Fitting an antibody to a mixed surface on a bacterial DUF2171 protein

The chemical problem at this site was how to cover a surface with little uniform character. Short strands offered glycine, alanine and a few larger hydrophobic groups, with acidic, amide and basic side chains close by. A binder had to bury the nonpolar parts without leaving polar groups short of partners. The target was a bacterial DUF2171 domain-containing protein, possibly just one domain of it, and the binder was an antibody Fv.

Target sequence: MREQIDIGYQTFVSDGDDAFGAIREVSADSLVVYVENAGDFHVPLDAVEAVHFQKVIFDCGKLDRRLREAIGHAHDAESRP

Starting heavy chain (HC) and light chain (LC) variable domains: VH: QVQLKESGPGLVAPSQSLSITCTVSGFSRSKGGINWVRQPPGKGLEWLGMIKYDGSTNYNSALKSRLSISKDNSKSQVFLKMNSLHTDDTARYYCARIRFLKFEYWGQGTTLTVSS VL: DIQMTQSPASLSASVGETVTITCRASGNIYVDFAWYQQKQGKSPQLLVYYNFVLHDGVPSRFSGSGSGTQYSLKINSLQPEDFGSYYCQHIDENSSTFGGGTKLEIK

Folding the sequences together gives this model.
Amino acid sequence: MREQIDIGYQTFVSDGDDAFGAIREVSADSLVVYVENAGDFHVPLDAVEAVHFQKVIFDCGKLDRRLREAIGHAHDAESRP
Amino acid sequence: QVQLKESGPGLVAPSQSLSITCTVSGFSRSKGGINWVRQPPGKGLEWLGMIKYDGSTNYNSALKSRLSISKDNSKSQVFLKMNSLHTDDTARYYCARIRFLKFEYWGQGTTLTVSS
Amino acid sequence: DIQMTQSPASLSASVGETVTITCRASGNIYVDFAWYQQKQGKSPQLLVYYNFVLHDGVPSRFSGSGSGTQYSLKINSLQPEDFGSYYCQHIDENSSTFGGGTKLEIK
């Protein structure tokens, strides 16, 4: 079993990326994630790929389209190459 | 190390306008917004407004008619403008960077005195 | 807009005592809630965010709690460095409101 997920853990799509958000609520089968510049999203626990050192890494393929777009907008002004 | 530094005129006459600059320096991968907070001498903190990374702004409703926040990303600067100053606007003005709804980094603040 | 009523406005206590500072919100907020410490002449510093999560480096003698409209900061075994001012905060993506503050003084 993975480490337990707690409120305040930062969220990632890849372990090497910058965090896109933070855990706001933990329920039996879902999470509430605050996404920088986009607000709160409900995310199924099935989308969690890994948990370690207070980080939650999601499987991007299991995230809905609205959330994937919001994750991109959390970094919009970073001048990504 | 992220650092914020406020700079402003120090002393301004009533009815004039204030412009304070918040300069962000050091490494920052997060693009959280900048918030402005003031503190009159011996009193509490008062949130003034914010600018999000996309440039959108929100203001304290009691002060909205007098406030404007803008930024220049090429200089890593955020600007607070306040019109129609009164002596009650005398305060220390802070900028703070928000990340995931936390004011994690604060500048040292700059003092504005509004006096004839 | 959420309004924050913080109490007490001032509090005297001795080193080693336990104190509680409270905030009442005009609506339900739960995790849109934080506490800040401000020492004389310094900028505010984050203590607690999301109601009860300690910011990095904050000693475990601090704890936040609450739900609905009632929130508390508890400081166990006061240390000399804990004296100063404390502010509660409601914050969401669009706005923020601070409580009126509590000045914690050594008795």

All structures and outcomes here came from a prediction model, and real binding may differ. Numbering runs sequentially along each chain, and residues without an HC or LC label belong to the target. Each candidate was built on, and compared with, the best design so far, called the incumbent.

The first candidate combined HC Tyr53 to Leu with HC Arg99 to Lys, and it ranked far lower. HC Arg99, in CDR-H3, had formed a salt bridge with Asp18, while HC Tyr53, in CDR-H2, had only grazed Asn37. Lysine keeps the charge but has less reach and fewer hydrogen-bond donors. The model found no reliable binding mode, so there were no new contacts to inspect, and either mutation could have been responsible.

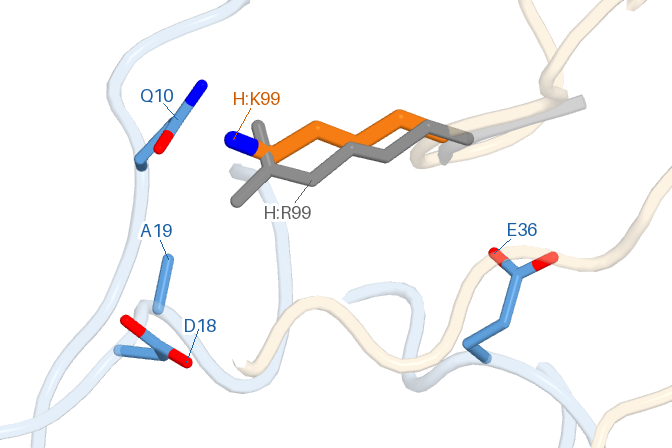
HC Arg99 to Lys near Asp18 and Ala19, with the old side chain in gray, the new one in orange and target residues in blue. The close-ups each come from a single predicted structure, whose polar contacts are dashed; a bond that most other predictions lack is treated as absent in the text.

With HC Tyr53 to Ser and LC Tyr50 to Ser, predicted affinity was much lower. LC Tyr50, in CDR-L2, had rested against Ile7, Gly8, Ala22 and Arg24. An aromatic ring can cover small residues and lie along an arginine, whereas serine offers little surface. The complex could no longer be placed with confidence, though the loss of two rings together obscured which mattered.

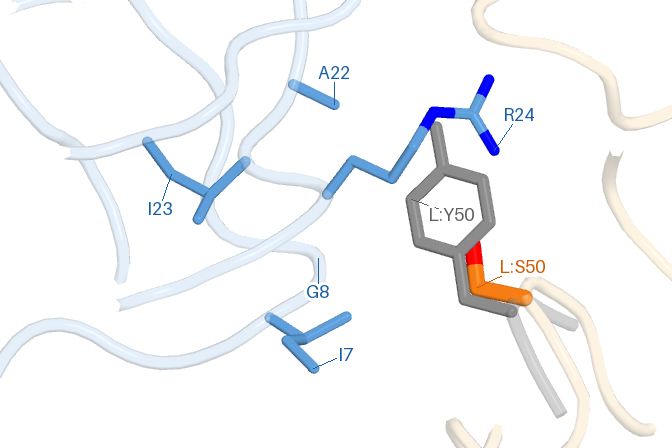
LC Tyr50 to Ser beside Ile7, Gly8, Ala22 and Arg24.

Pairing HC Tyr53 to Asp with LC Glu93 to Tyr was predicted to impair binding severely. LC Glu93, in CDR-L3, had leaned on Tyr34 and hydrogen-bonded to the backbone of Gly39. Tyrosine might not have reproduced that bond, and the aspartate added negative charge facing an already acidic protein. No dependable structure emerged to test either idea.

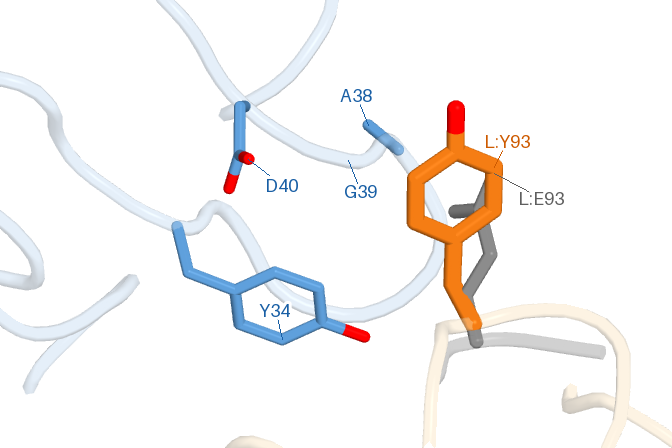
LC Glu93 to Tyr near Tyr34, Ala38 and Gly39.

HC Leu101 to Val together with LC Tyr49 to Ser also ranked far lower. HC Leu101 had packed against Tyr34, which the shorter valine might have struggled to reach. LC Tyr49, a framework residue, had only brushed Gly8, but it may have supported neighboring loops. The resulting orientation was too uncertain to interpret.

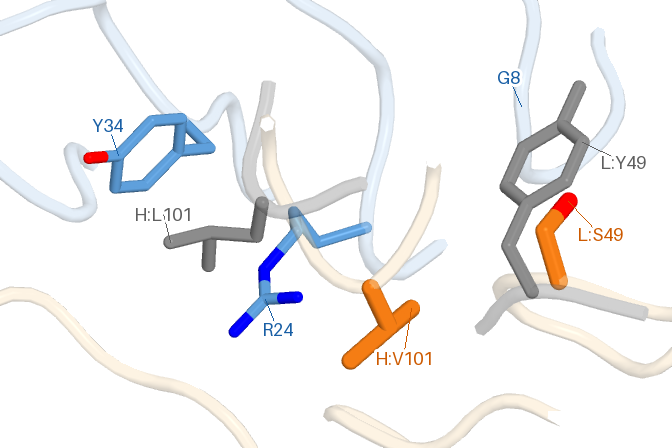
HC Leu101 to Val and LC Tyr49 to Ser, overlaid on the earlier design's pose, with Gly8, Arg24 and Tyr34.

For HC Arg29 to Leu plus LC Glu93 to Arg, predicted affinity was higher. HC Arg29, in CDR-H1, had touched Asp18, whereas the leucine made no lasting contact. LC Arg93 lay along Tyr34, Ala38 and Gly39 and hydrogen-bonded to the Asn37 backbone, as suits a long side chain tipped with donors. Elsewhere, HC Tyr53 settled against Asn37 and HC Arg99 gained a hydrogen bond to the Ala19 backbone. The benefit could have come from either mutation or from this wider adjustment. Both were carried into the new incumbent.

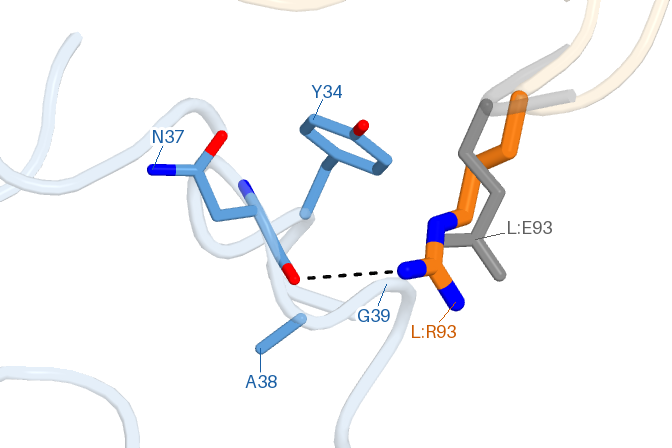
LC Glu93 to Arg with Tyr34, Asn37, Ala38 and Gly39.

The next candidate carried LC Val31 to Ile and the reversion LC Arg93 to Glu, and it ranked higher. LC Ile31, in CDR-L1, packed on Ile7 as the valine had, with an extra carbon to offer that hydrophobic partner. The restored glutamate gave up the Asn37 bond and only skimmed Tyr34 and Gly39. Those contacts did not readily explain the gain, though they suggested that the arginine's interactions were dispensable. This became the incumbent, retaining HC Leu29.

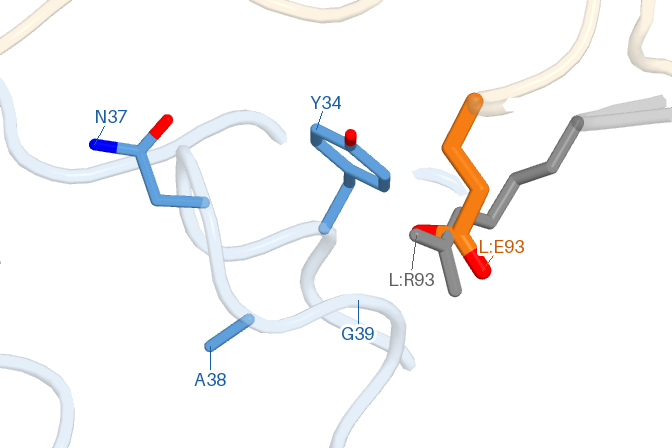
LC Arg93 to Glu with Tyr34, Asn37, Ala38 and Gly39.

Predicted affinity was far lower after HC Lys31 to Arg, HC Arg99 to Gln and LC Phe52 to Lys. The backbone of HC Lys31 had hydrogen-bonded to Asn37, something arginine could in principle preserve. Glutamine, however, shortened and neutralized the side chain that had reached Ala19, and lysine put a charge where LC Phe52 had covered Ile7. With three changes and no credible complex, the cause stayed open.

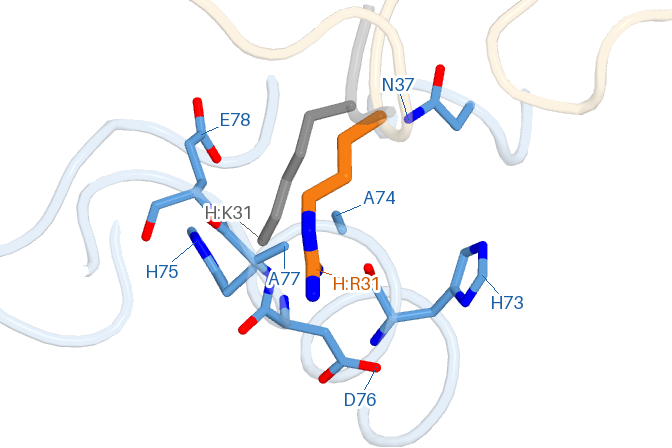
HC Lys31 to Arg, overlaid on the earlier design's pose, near Asn37, Asp76 and Ala77.

HC Phe100 to Ile with LC Glu93 to Trp was predicted to impair binding greatly. HC Phe100 had sat at the heart of the interface, against Gln10, Ala19, Phe20, Gly21, Ala22 and Glu36, with its backbone hydrogen-bonded to Glu36. A flat ring can lie close over glycine and alanine in a way that branched isoleucine cannot. That was a plausible reason why the model lost the binding mode, but bulky tryptophan at the lightly engaged LC position 93 may have contributed.

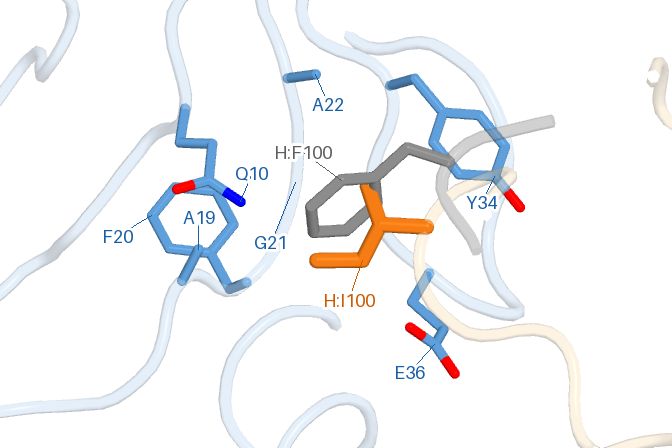
HC Phe100 to Ile among Gln10, Ala19, Phe20, Gly21, Ala22 and Glu36.

A candidate with HC Arg99 to Tyr and LC Tyr50 to Trp ranked far below the incumbent and had no trustworthy placement. The first mutation replaced the flexible, charged donor to the Ala19 backbone with a rigid ring. The second kept an aromatic over Ile7, Gly8, Ala22 and Arg24, but a larger one that may have fitted poorly.

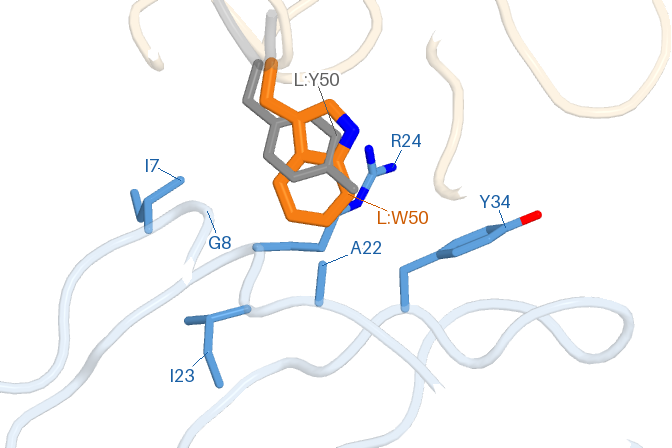
LC Tyr50 to Trp, overlaid on the earlier design's pose, with Ile7, Gly8, Ala22 and Arg24.

Combining HC Tyr53 to Ala with HC Ile98 to Gln left predicted affinity much lower. Alanine removed the ring that now lay against Asn37. HC Ile98 had been only marginally in contact with Glu36, so any effect there may have involved the shape of CDR-H3. The model offered no firm arrangement to check.

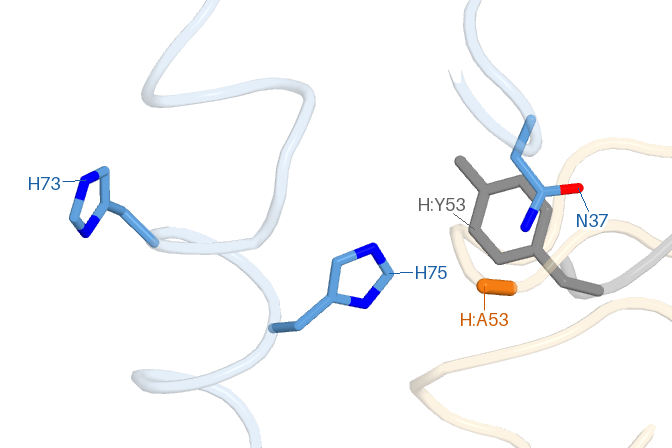
HC Tyr53 to Ala near Asn37, His73 and His75.

HC Lys102 to Ser and LC Tyr50 to Lys together ranked far lower, again without a well-defined complex. HC Lys102 had scarcely reached Gln10, so it had little direct contact to lose. The LC mutation looked more disruptive, since it took the ring off Ile7 and Ala22 and brought a positive charge toward Arg24.

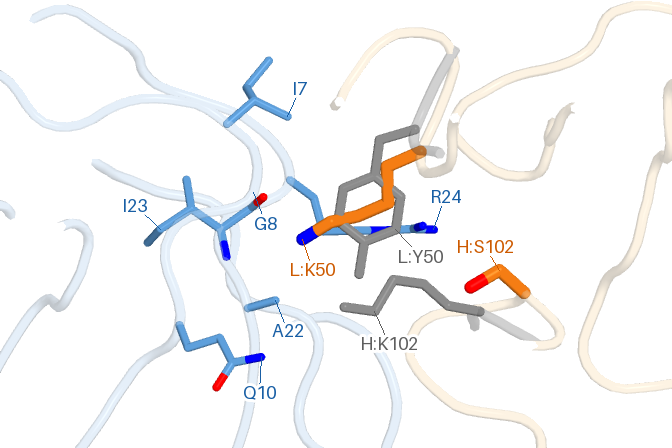
LC Tyr50 to Lys and HC Lys102 to Ser, overlaid on the earlier design's pose, with Ile7, Gln10, Ala22 and Arg24.

Changing HC Lys31 to Leu and LC Tyr50 to Leu was predicted to impair binding heavily. The HC mutation removed a positive charge near the target's acidic tail, though the backbone bond to Asn37 did not require lysine. The LC mutation stayed hydrophobic but lost the flat face and hydroxyl, and the placement became unreliable. Serine, tryptophan, lysine and leucine had now all fared badly at LC position 50. This suggested a need for tyrosine's particular shape, although none was tried alone.

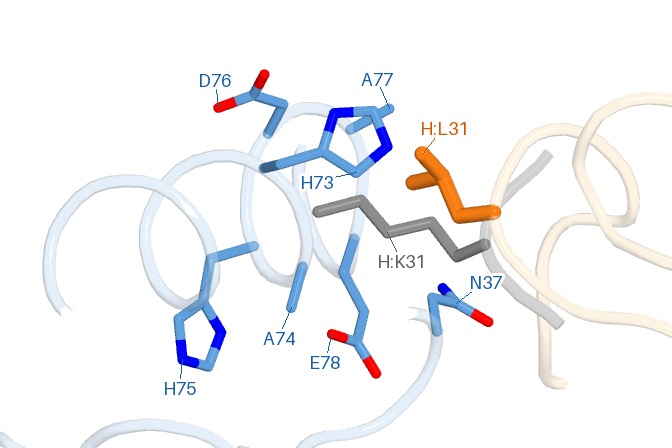
HC Lys31 to Leu, overlaid on the earlier design's pose, near Asn37, Asp76, Ala77 and Glu78.

The combination of HC Gly32 to Leu, HC Glu104 to Asp and LC Ser95 to Thr was predicted to improve binding. The glycine had made no consistent contact, but HC Leu32 packed against Glu36 and Ala77, linking the central site to a helical turn in the target's tail. The other two positions had no stable target contact before or after, and HC Arg99 lost its bond to Ala19. Added leucine packing was the most visible explanation, though it was not isolated. All three mutations entered the incumbent.

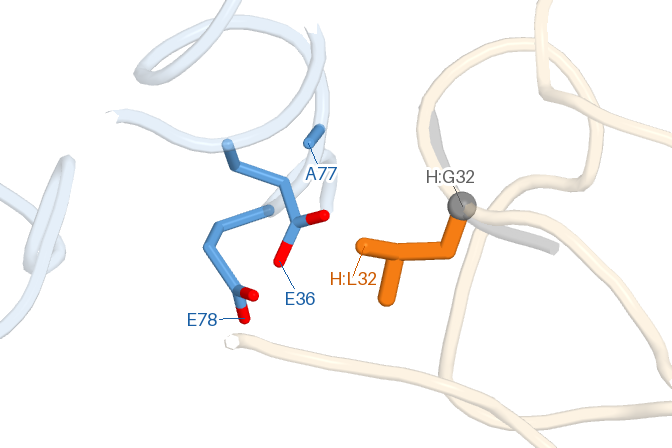
HC Gly32 to Leu with Glu36, Ala77 and Glu78.

With HC Ile98 to Glu and LC Glu93 to Arg, predicted affinity was essentially unchanged. Neither residue at HC position 98 engaged the target steadily. LC Glu93 had once more been packing on Tyr34 and bonding to the Gly39 backbone, while arginine spread over Tyr34, Ala38 and Gly39 and bonded to the backbones of Asn37 and Ala38. The richer contacts brought no net gain, unless the HC mutation masked one, and the incumbent stayed.

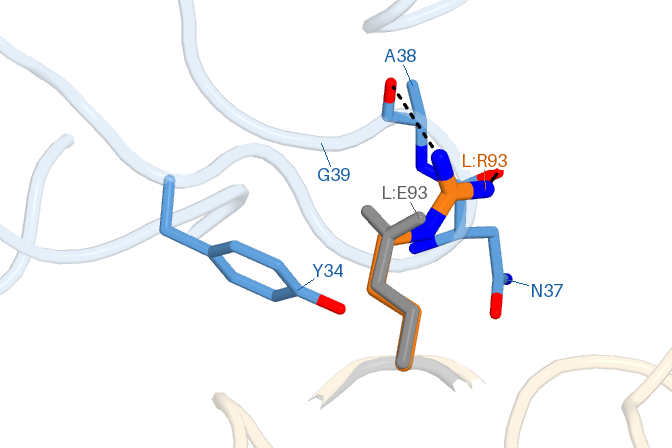
LC Glu93 to Arg beside Tyr34, Asn37, Ala38 and Gly39.

HC Tyr53 to Ala with LC Phe52 to Lys ranked much lower. The pair stripped one ring from Asn37 and another from Ile7, and the model could not settle on a complex. Each mutation had appeared before in a poorly ranked candidate, which cast suspicion on both without separating them.

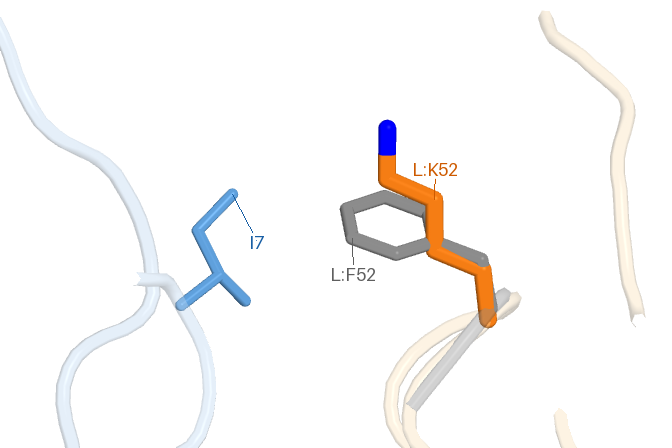
LC Phe52 to Lys, overlaid on the earlier design's pose, next to Ile7.

The best design overall therefore carried HC Arg29 to Leu, HC Gly32 to Leu, HC Glu104 to Asp, LC Val31 to Ile and LC Ser95 to Thr. It ranked far higher than the starting design, and its interface was predicted with confidence.

Final sequences: VH: QVQLKESGPGLVAPSQSLSITCTVSGFSLSKLGINWVRQPPGKGLEWLGMIKYDGSTNYNSALKSRLSISKDNSKSQVFLKMNSLHTDDTARYYCARIRFLKFDYWGQGTTLTVSS VL: DIQMTQSPASLSASVGETVTITCRASGNIYIDFAWYQQKQGKSPQLLVYYNFVLHDGVPSRFSGSGSGTQYSLKINSLQPEDFGSYYCQHIDENTSTFGGGTKLEIK

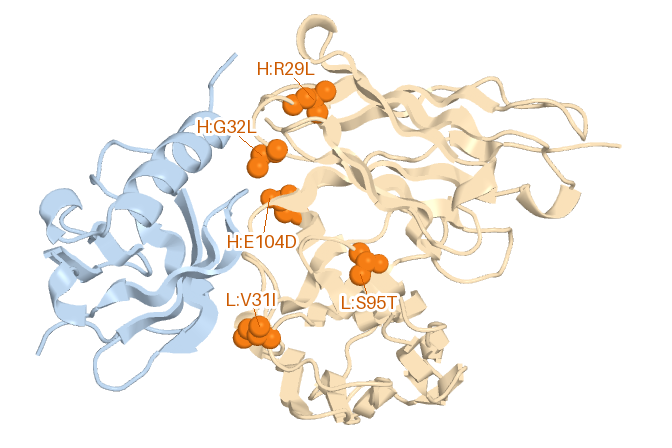
The whole final complex, with the target in pale blue, the binder in pale orange and side chains that differ from the start as orange spheres.

Taken together, the predictions favored an aromatic core, with HC Phe100 over the stretch from Ala19 to Ala22 and LC Tyr50 across Ile7, Gly8, Ala22 and Arg24. Around it they favored hydrophobic cover for Ile7 from LC Phe52 and LC Val53, HC Leu101 against Tyr34, HC Tyr53 against Asn37, and HC Leu32 reaching Glu36 and Ala77. The best model's polar contacts included salt bridges from LC Asp32 to Arg24 and from HC Arg99 to Glu78, with HC Lys31 engaging Asn37, Asp76 and Ala77. LC position 93 accepted either glutamate or arginine, but candidates with an aromatic there ranked poorly. The predictions also argued against replacing the interface rings, shortening HC Leu101, exchanging HC Arg99 or putting a charge against Ile7, with the caution that every such change was tried alongside another.